# Minibinder mutants against a plasmid stabilization protein

The target was a plasmid stabilization protein from Campylobacterota.

Target sequence: MNIEKSKDYERTFKRITKRYILTCENIESTIELFKTDSSNQKLQFKKIQCKHDKNRHSIRIPNTQYRILISIDENVAVLQCICDHDEYSMRNKRC

Starting binder: GNYYLIKEGPNFLTAILEIDGNLFALNIDYDYEKKEFEFYLFDSKTSEEKEVTKKEAISLIKKLFKEAGKEKGKKRFLKLAKELLASF

Structure prediction before any mutation:
């Protein structure tokens, strides 16, 4: 699985880490777990029903309320954003 | 229906608005190193975040809340912004 990062992911990553909400290690270890063991139950990896992105998925950052939204196509996972529960719900409502 | 969220912390305030499928985020952050506030507007249509002035940020957020039809959200955000800006 090859990882790519969208501009929105980079923006949300920068914001979350500069605000000390999550550490870089929290986020990077979650991505590494996804690459090595995507079925790990801590990730709660799931497909999202999304009208305009049929390949949208999410993973949970373990022990937090944060999720990483992901668009998967073949062997590439594009990280779309890091969001808390409320923003996750907002972004998925009309996706 | 349009939708919004307000998030606050000790040195930041965020409004996120969803208007007709487009997402806007206004962020106000106090930079402890520079000892000044920074203001950023994100527009999901362009996927660009732009640093703006305080005056531009206030004007833009009022316009966005009006476009979203969320007067209560506007009043709450402006109250919180005033409080944050006065704290430092």

All structures and binding outcomes here were computed by a model, and none was measured.

## Y3E

Binder Y3, on the first strand, rested against target M90. With glutamate there, the mutant came out far ahead of the starting design in the prediction and became the reference. E3 lay against target K93 and formed a salt bridge with it, a charge pairing that was probably worth more than the aromatic contact it replaced.

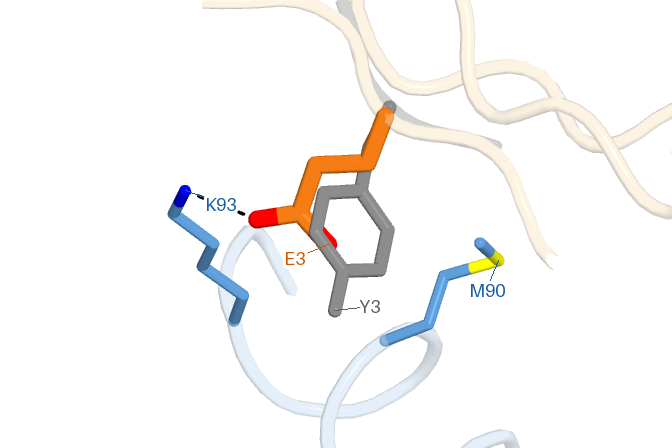
Y3E beside target M90 and K93, with the old side chain in gray, the new one in orange and target residues in blue. Only one of the repeated predictions is pictured each time, with dashes for its possible hydrogen bonds; the text counts only contacts that most of the models share.

## E38D+E48W

Binder E38, on the fourth strand, formed a salt bridge with target K18, and E48, on the fifth, formed one with target K7. The double mutant was inferior by the score and was dropped. D38 kept its bridge, but W48 only grazed target K7, and neighboring E49 lost its bridge to target R11. Trading an acid for a bulky ring beside these basic residues was the likelier cause, though it was not tested alone.

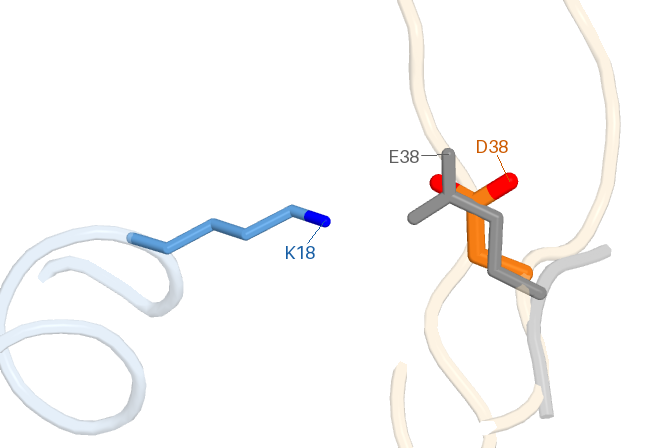
E38D beside target K18.

## A25E+F42W

Binder A25, on the third strand, scarcely reached target R11, while F42, on the fourth, lay against target D8 and R11. Together the mutations were predicted to improve binding, and both entered the reference. E25 bridged target R11 and R91, and W42 met the same partners as before with a larger ring. Elsewhere the binder gained packing on target Y20 and I21 but lost polar contacts with E87 and R94. Either mutation could have supplied the gain.

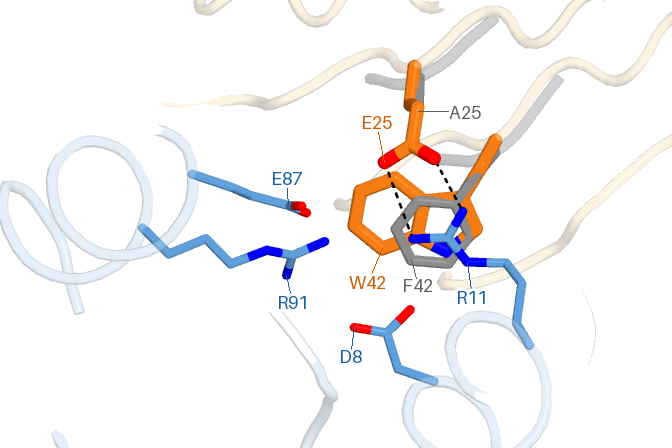
A25E+F42W among target D8, R11, E87 and R91.

## D31E

On the third strand, binder D31 sat against target K18 in a salt bridge. Lengthening it left the prediction about level, and the reference stood. E31 kept the bridge with less packing, and binder Y32 lost contact with target Y20, suggesting that neither packing contact mattered much.

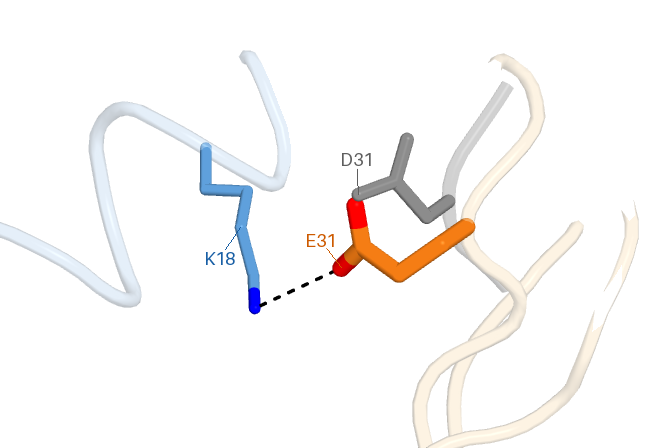
D31E beside target K18.

## D31N+Y40F

Binder D31 paired with target K18, and Y40, on the fourth strand, brushed target R15 and K18. This mutant roughly tied with the reference by the score and was not kept. N31 had no lasting target contact, and F40 only skimmed R15. The bridge from position 31 appeared dispensable, perhaps because binder E38 also paired with that lysine.

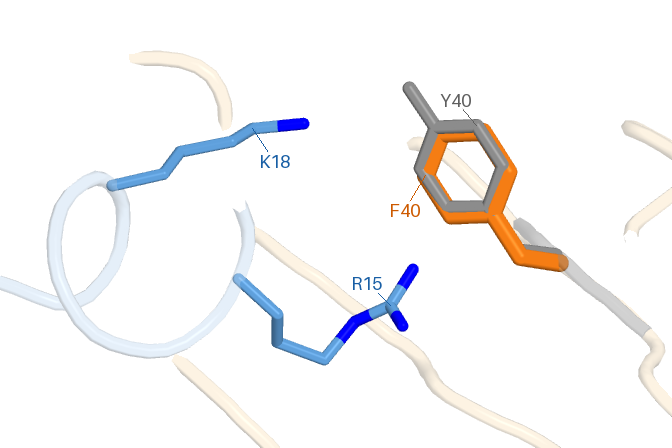
Y40F near target R15 and K18.

## D29S

Binder D29, on the third strand, bridged both R15 and R19 of the target. Serine came out behind in the prediction, so aspartate stayed. S29 made only a hydrogen bond to R19, and a neutral hydroxyl was probably a poor substitute for a negative charge between two arginines.

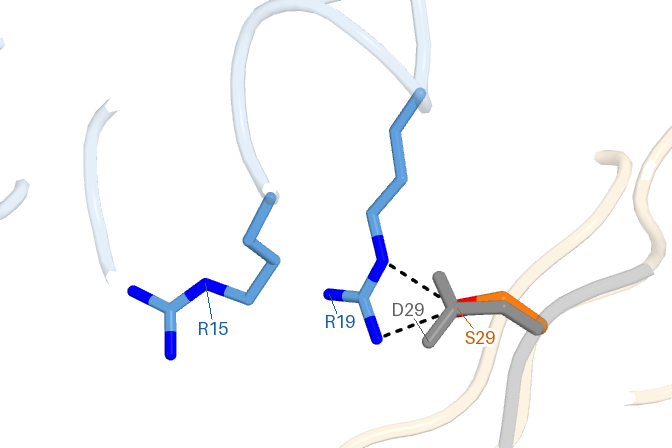
D29S beside target R15 and R19.

## G21W

Binder G21, in the loop between the second and third strands, made only glancing contact with target R94. Tryptophan was predicted to impair binding greatly and was discarded. W21 nevertheless packed against R94 and made a backbone hydrogen bond to it. Meanwhile binder E18 lost its packing on R94, L23 left target M90, and N27 moved its hydrogen bond from target R19 to R15. The loop may have needed glycine's backbone freedom to keep the adjoining strands in place.

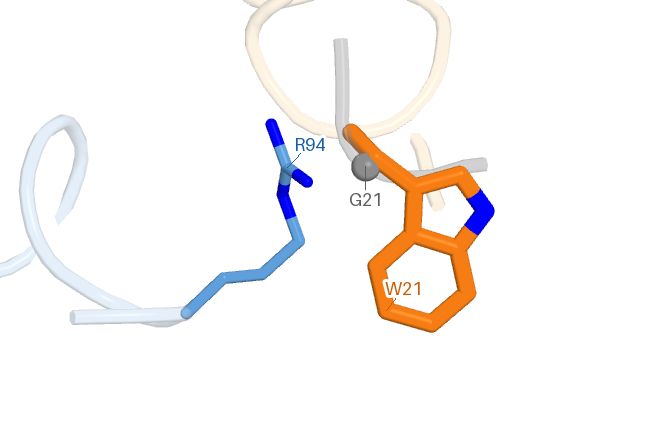
G21W beside target R94.

## F12Y+E38Q

Binder F12, on the second strand, lay against target R19 and I21, while E38 bridged target K18. Predicted binding hardly changed, and neither mutation was adopted. Y12 kept both contacts and Q38 hydrogen-bonded to K18, which may explain the tolerance. Binder E49 lost its bridge to target R11 without an evident net cost.

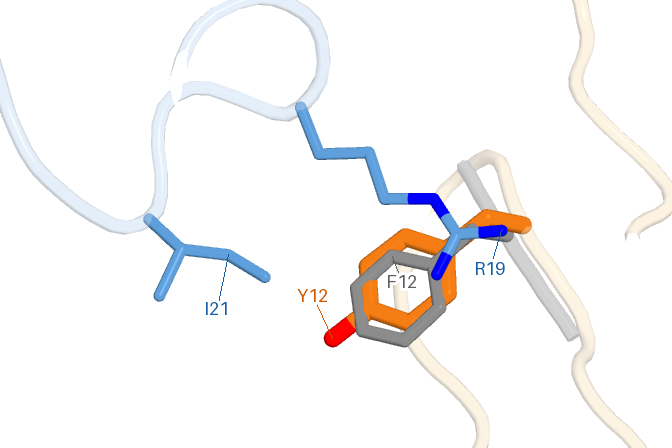
F12Y beside target R19 and I21.

## G1D

G1, at the binder's amino terminus, had no stable target contact in the reference. Aspartate was about equal by the score, so glycine remained. D1 only brushed target K93 and R94, probably too loosely for its charge to count.

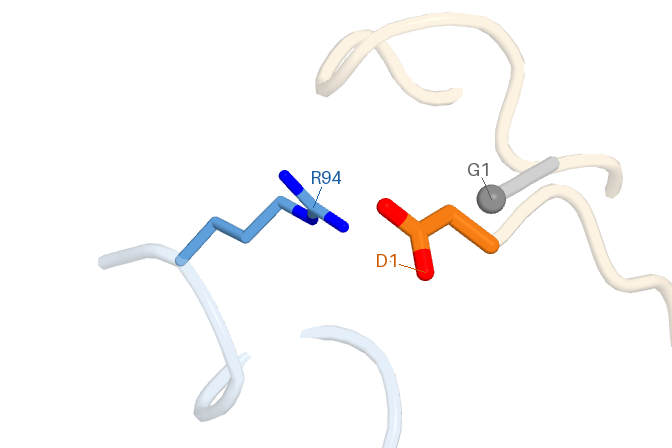
G1D near target R94.

## L5P+K7R

On the binder's first strand, L5 rested on target D86 and E87, and K7 bridged target D84 and D86. The pair fell far behind in the prediction and was rejected. R7 preserved both bridges, P5 touched target D86 and M90, and binder E25 lost its bridge to target R91. Proline was the main suspect, since it lacks a backbone amide hydrogen and tends to distort strands, but its effect was not isolated.

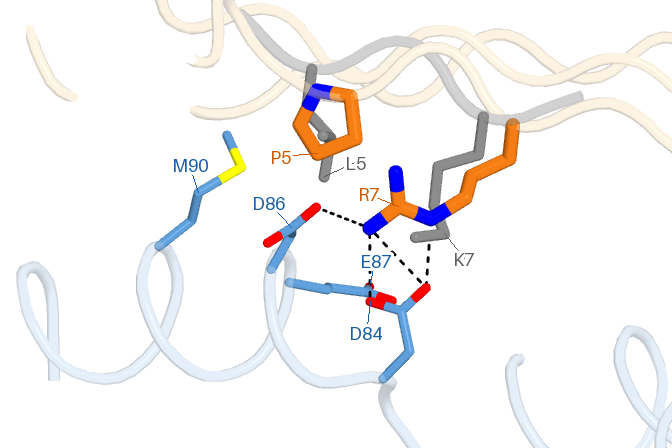
L5P+K7R among target D84, D86, E87 and M90.

## S47D

Binder S47, on the fifth strand, only just reached target K7. The mutant was superior by the score and became the reference. D47 packed against that lysine, whose positive charge may have outweighed repulsion from nearby target D8. Elsewhere, the binder's own K7 regained a bridge to target E87, while E25 lost its bridge to target R91.

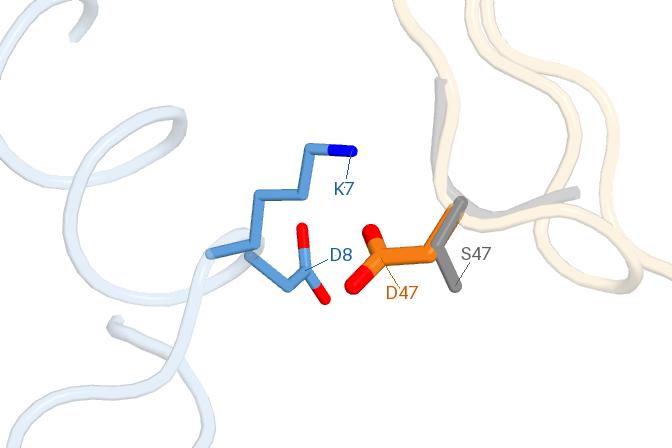
S47D beside target K7 and D8.

## N27E

Binder N27, on the third strand, lay against target R15 and hydrogen-bonded to R19. Glutamate was predicted to impair binding and was not carried forward. Yet E27 formed salt bridges with target R11, R15 and R19, while binder E49 lost its own with R11. The new acid may have competed for arginines that already had partners, but the contacts did not fully explain the result.

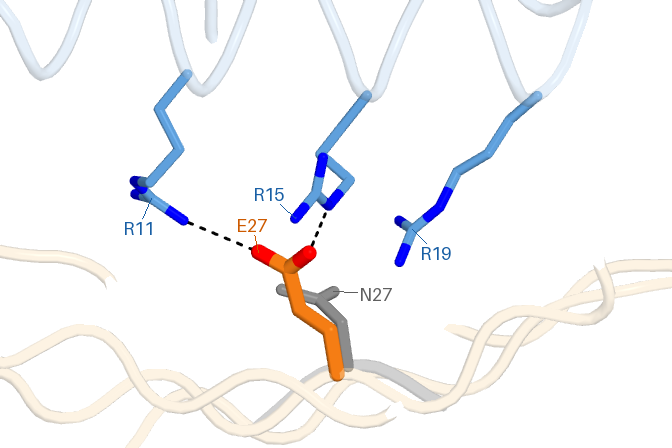
N27E among target R11, R15 and R19.

## E3R+E25S+N27E

Binder E3 bridged target K93, E25 bridged target R11 while close to the like-charged E87, and N27 touched target R15 and R19. The triple mutant came out behind in the prediction, leaving the reference in place. R3 packed against target M90 and K93, bringing two positive charges together. S25 hardly reached R11, and E27 bridged R11 and R19 as binder E49 again lost its R11 bridge. N27E had been unfavorable alone, so the share of the other two was unclear.

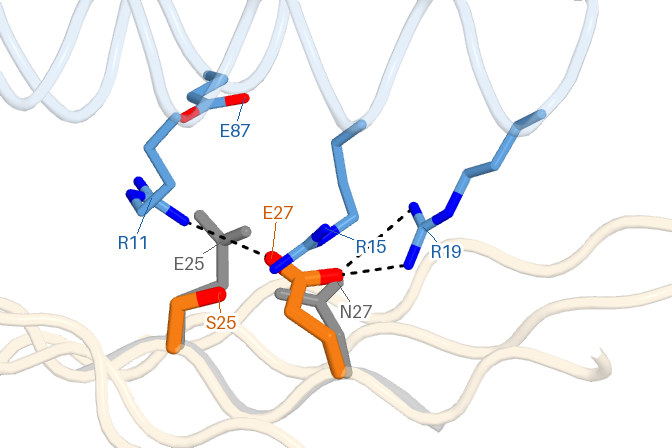
E25S+N27E among target R11, R15, R19 and E87.

## F12W+E18A+I61A

Binder F12 rested on target R19 and I21. E18, also on the second strand, touched target M90 and bridged R94, while I61, in the binder's helix, had no persistent target contact. The combination was predicted to improve binding, and all three mutations joined the reference. W12 kept the same partners, A18 still touched R94, and A61 stayed off the interface. Binder E3 now packed against M90 and R94 and took over the R94 bridge. Shortening residue 18 may have made room for this, though no single mutation could be credited.

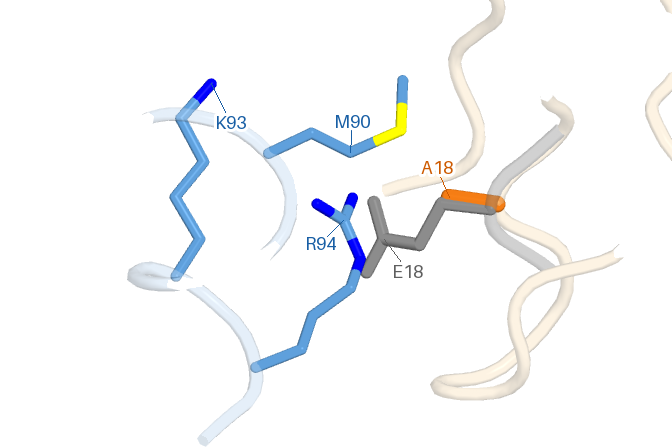
E18A near target M90, K93 and R94.

## S59K

S59, in the binder's helix, made no sustained contact with the target. Lysine left predicted binding essentially unchanged and was not retained. K59 found no partner either, as expected for a position away from the interface.

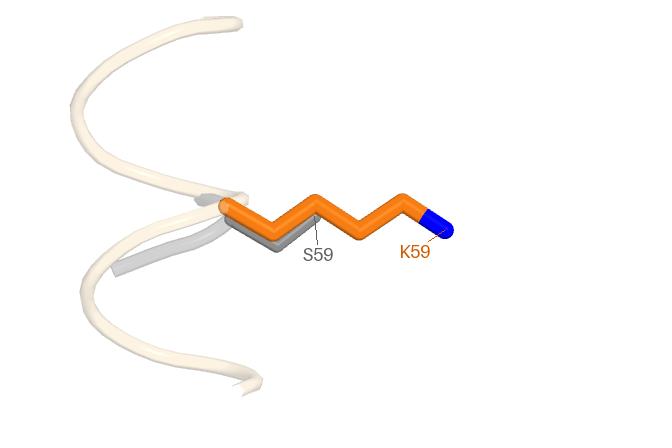
S59K, with no target residue close enough to be drawn.

## L5N

Binder L5 lay across target D86, E87 and M90. Asparagine came out about even in the prediction, and the reference kept leucine. N5 touched only D86, and binder L23 shifted from target M90 to R91. Leucine's packing thus seemed inessential, consistent with a backbone problem in L5P+K7R.

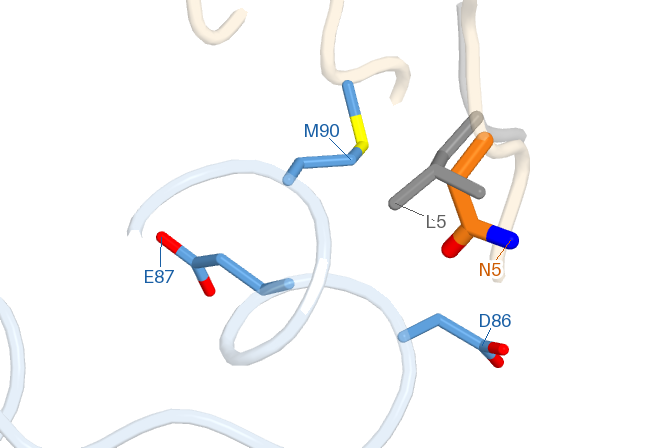
L5N beside target D86, E87 and M90.

## E3R+W42Y

Binder E3 touched target M90 and bridged K93 and R94, while W42 lay against target D8 and R11. This mutant was inferior by the score and was set aside. R3 lost both bridges and placed its positive charge near K93. Y42 kept the ring's partners, although binder D47 lost its packing on target K7. The charge reversal was the more plausible cause, but W42Y could have contributed.

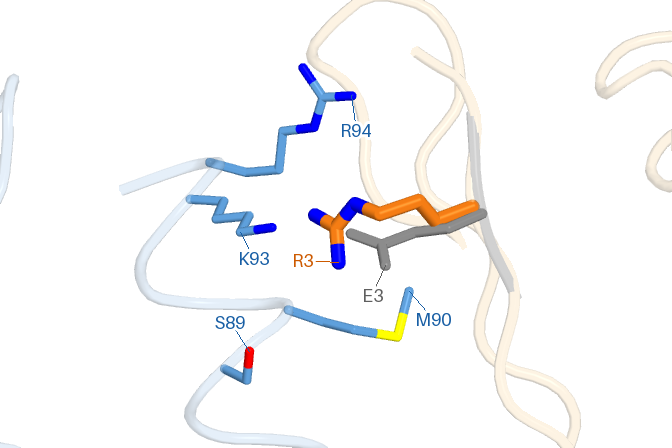
E3R near target S89, M90, K93 and R94.

## Y3E+F12W+E18A+A25E+F42W+S47D+I61A

The best design of the series carried these seven mutations. It came out far ahead of the start in the prediction, and its interface was modelled with confidence.

Final binder: GNEYLIKEGPNWLTAILAIDGNLFELNIDYDYEKKEFEFYLWDSKTDEEKEVTKKEAISLAKKLFKEAGKEKGKKRFLKLAKELLASF

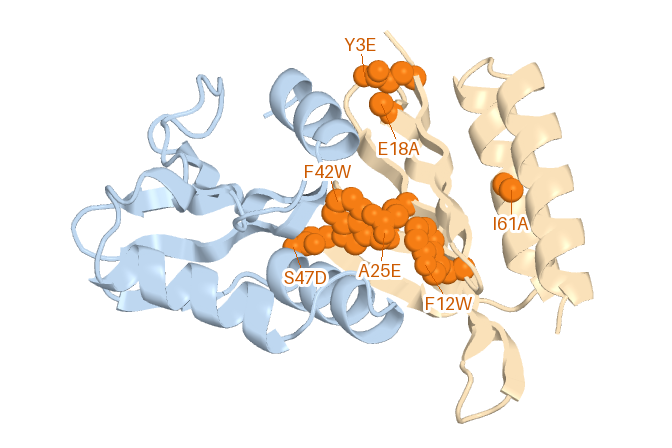
The final complex, with the target in pale blue, the binder in pale orange and side chains that differ from the start as orange spheres.

Against this mostly basic, helical site, the predictions favored strands carrying well-placed acids. The clearest cases were binder E3, facing target K93 and R94, and D29, between target R15 and R19. D47 beside target K7 also helped. Support for E25 near target R11 and E48 near target K7 came only from combined mutants. At target K18, either D31 or E38 of the binder could become an amide.

The favored design also placed aromatic rings at binder position 12, against target R19 and I21, and position 42, against target D8 and R11. Both ended as tryptophan, though neither change was isolated. Binder L5, I16 and L23 covered target M90, with asparagine tolerated at position 5, and binder K7 met the acidic patch at target D84 and E87.

The predictions favored keeping a neutral asparagine at binder position 27 and glycine at 21, even though glutamate and tryptophan there made new contacts. They disfavored removing the charge at 29, as well as mutants containing arginine at 3, proline at 5 or tryptophan at 48.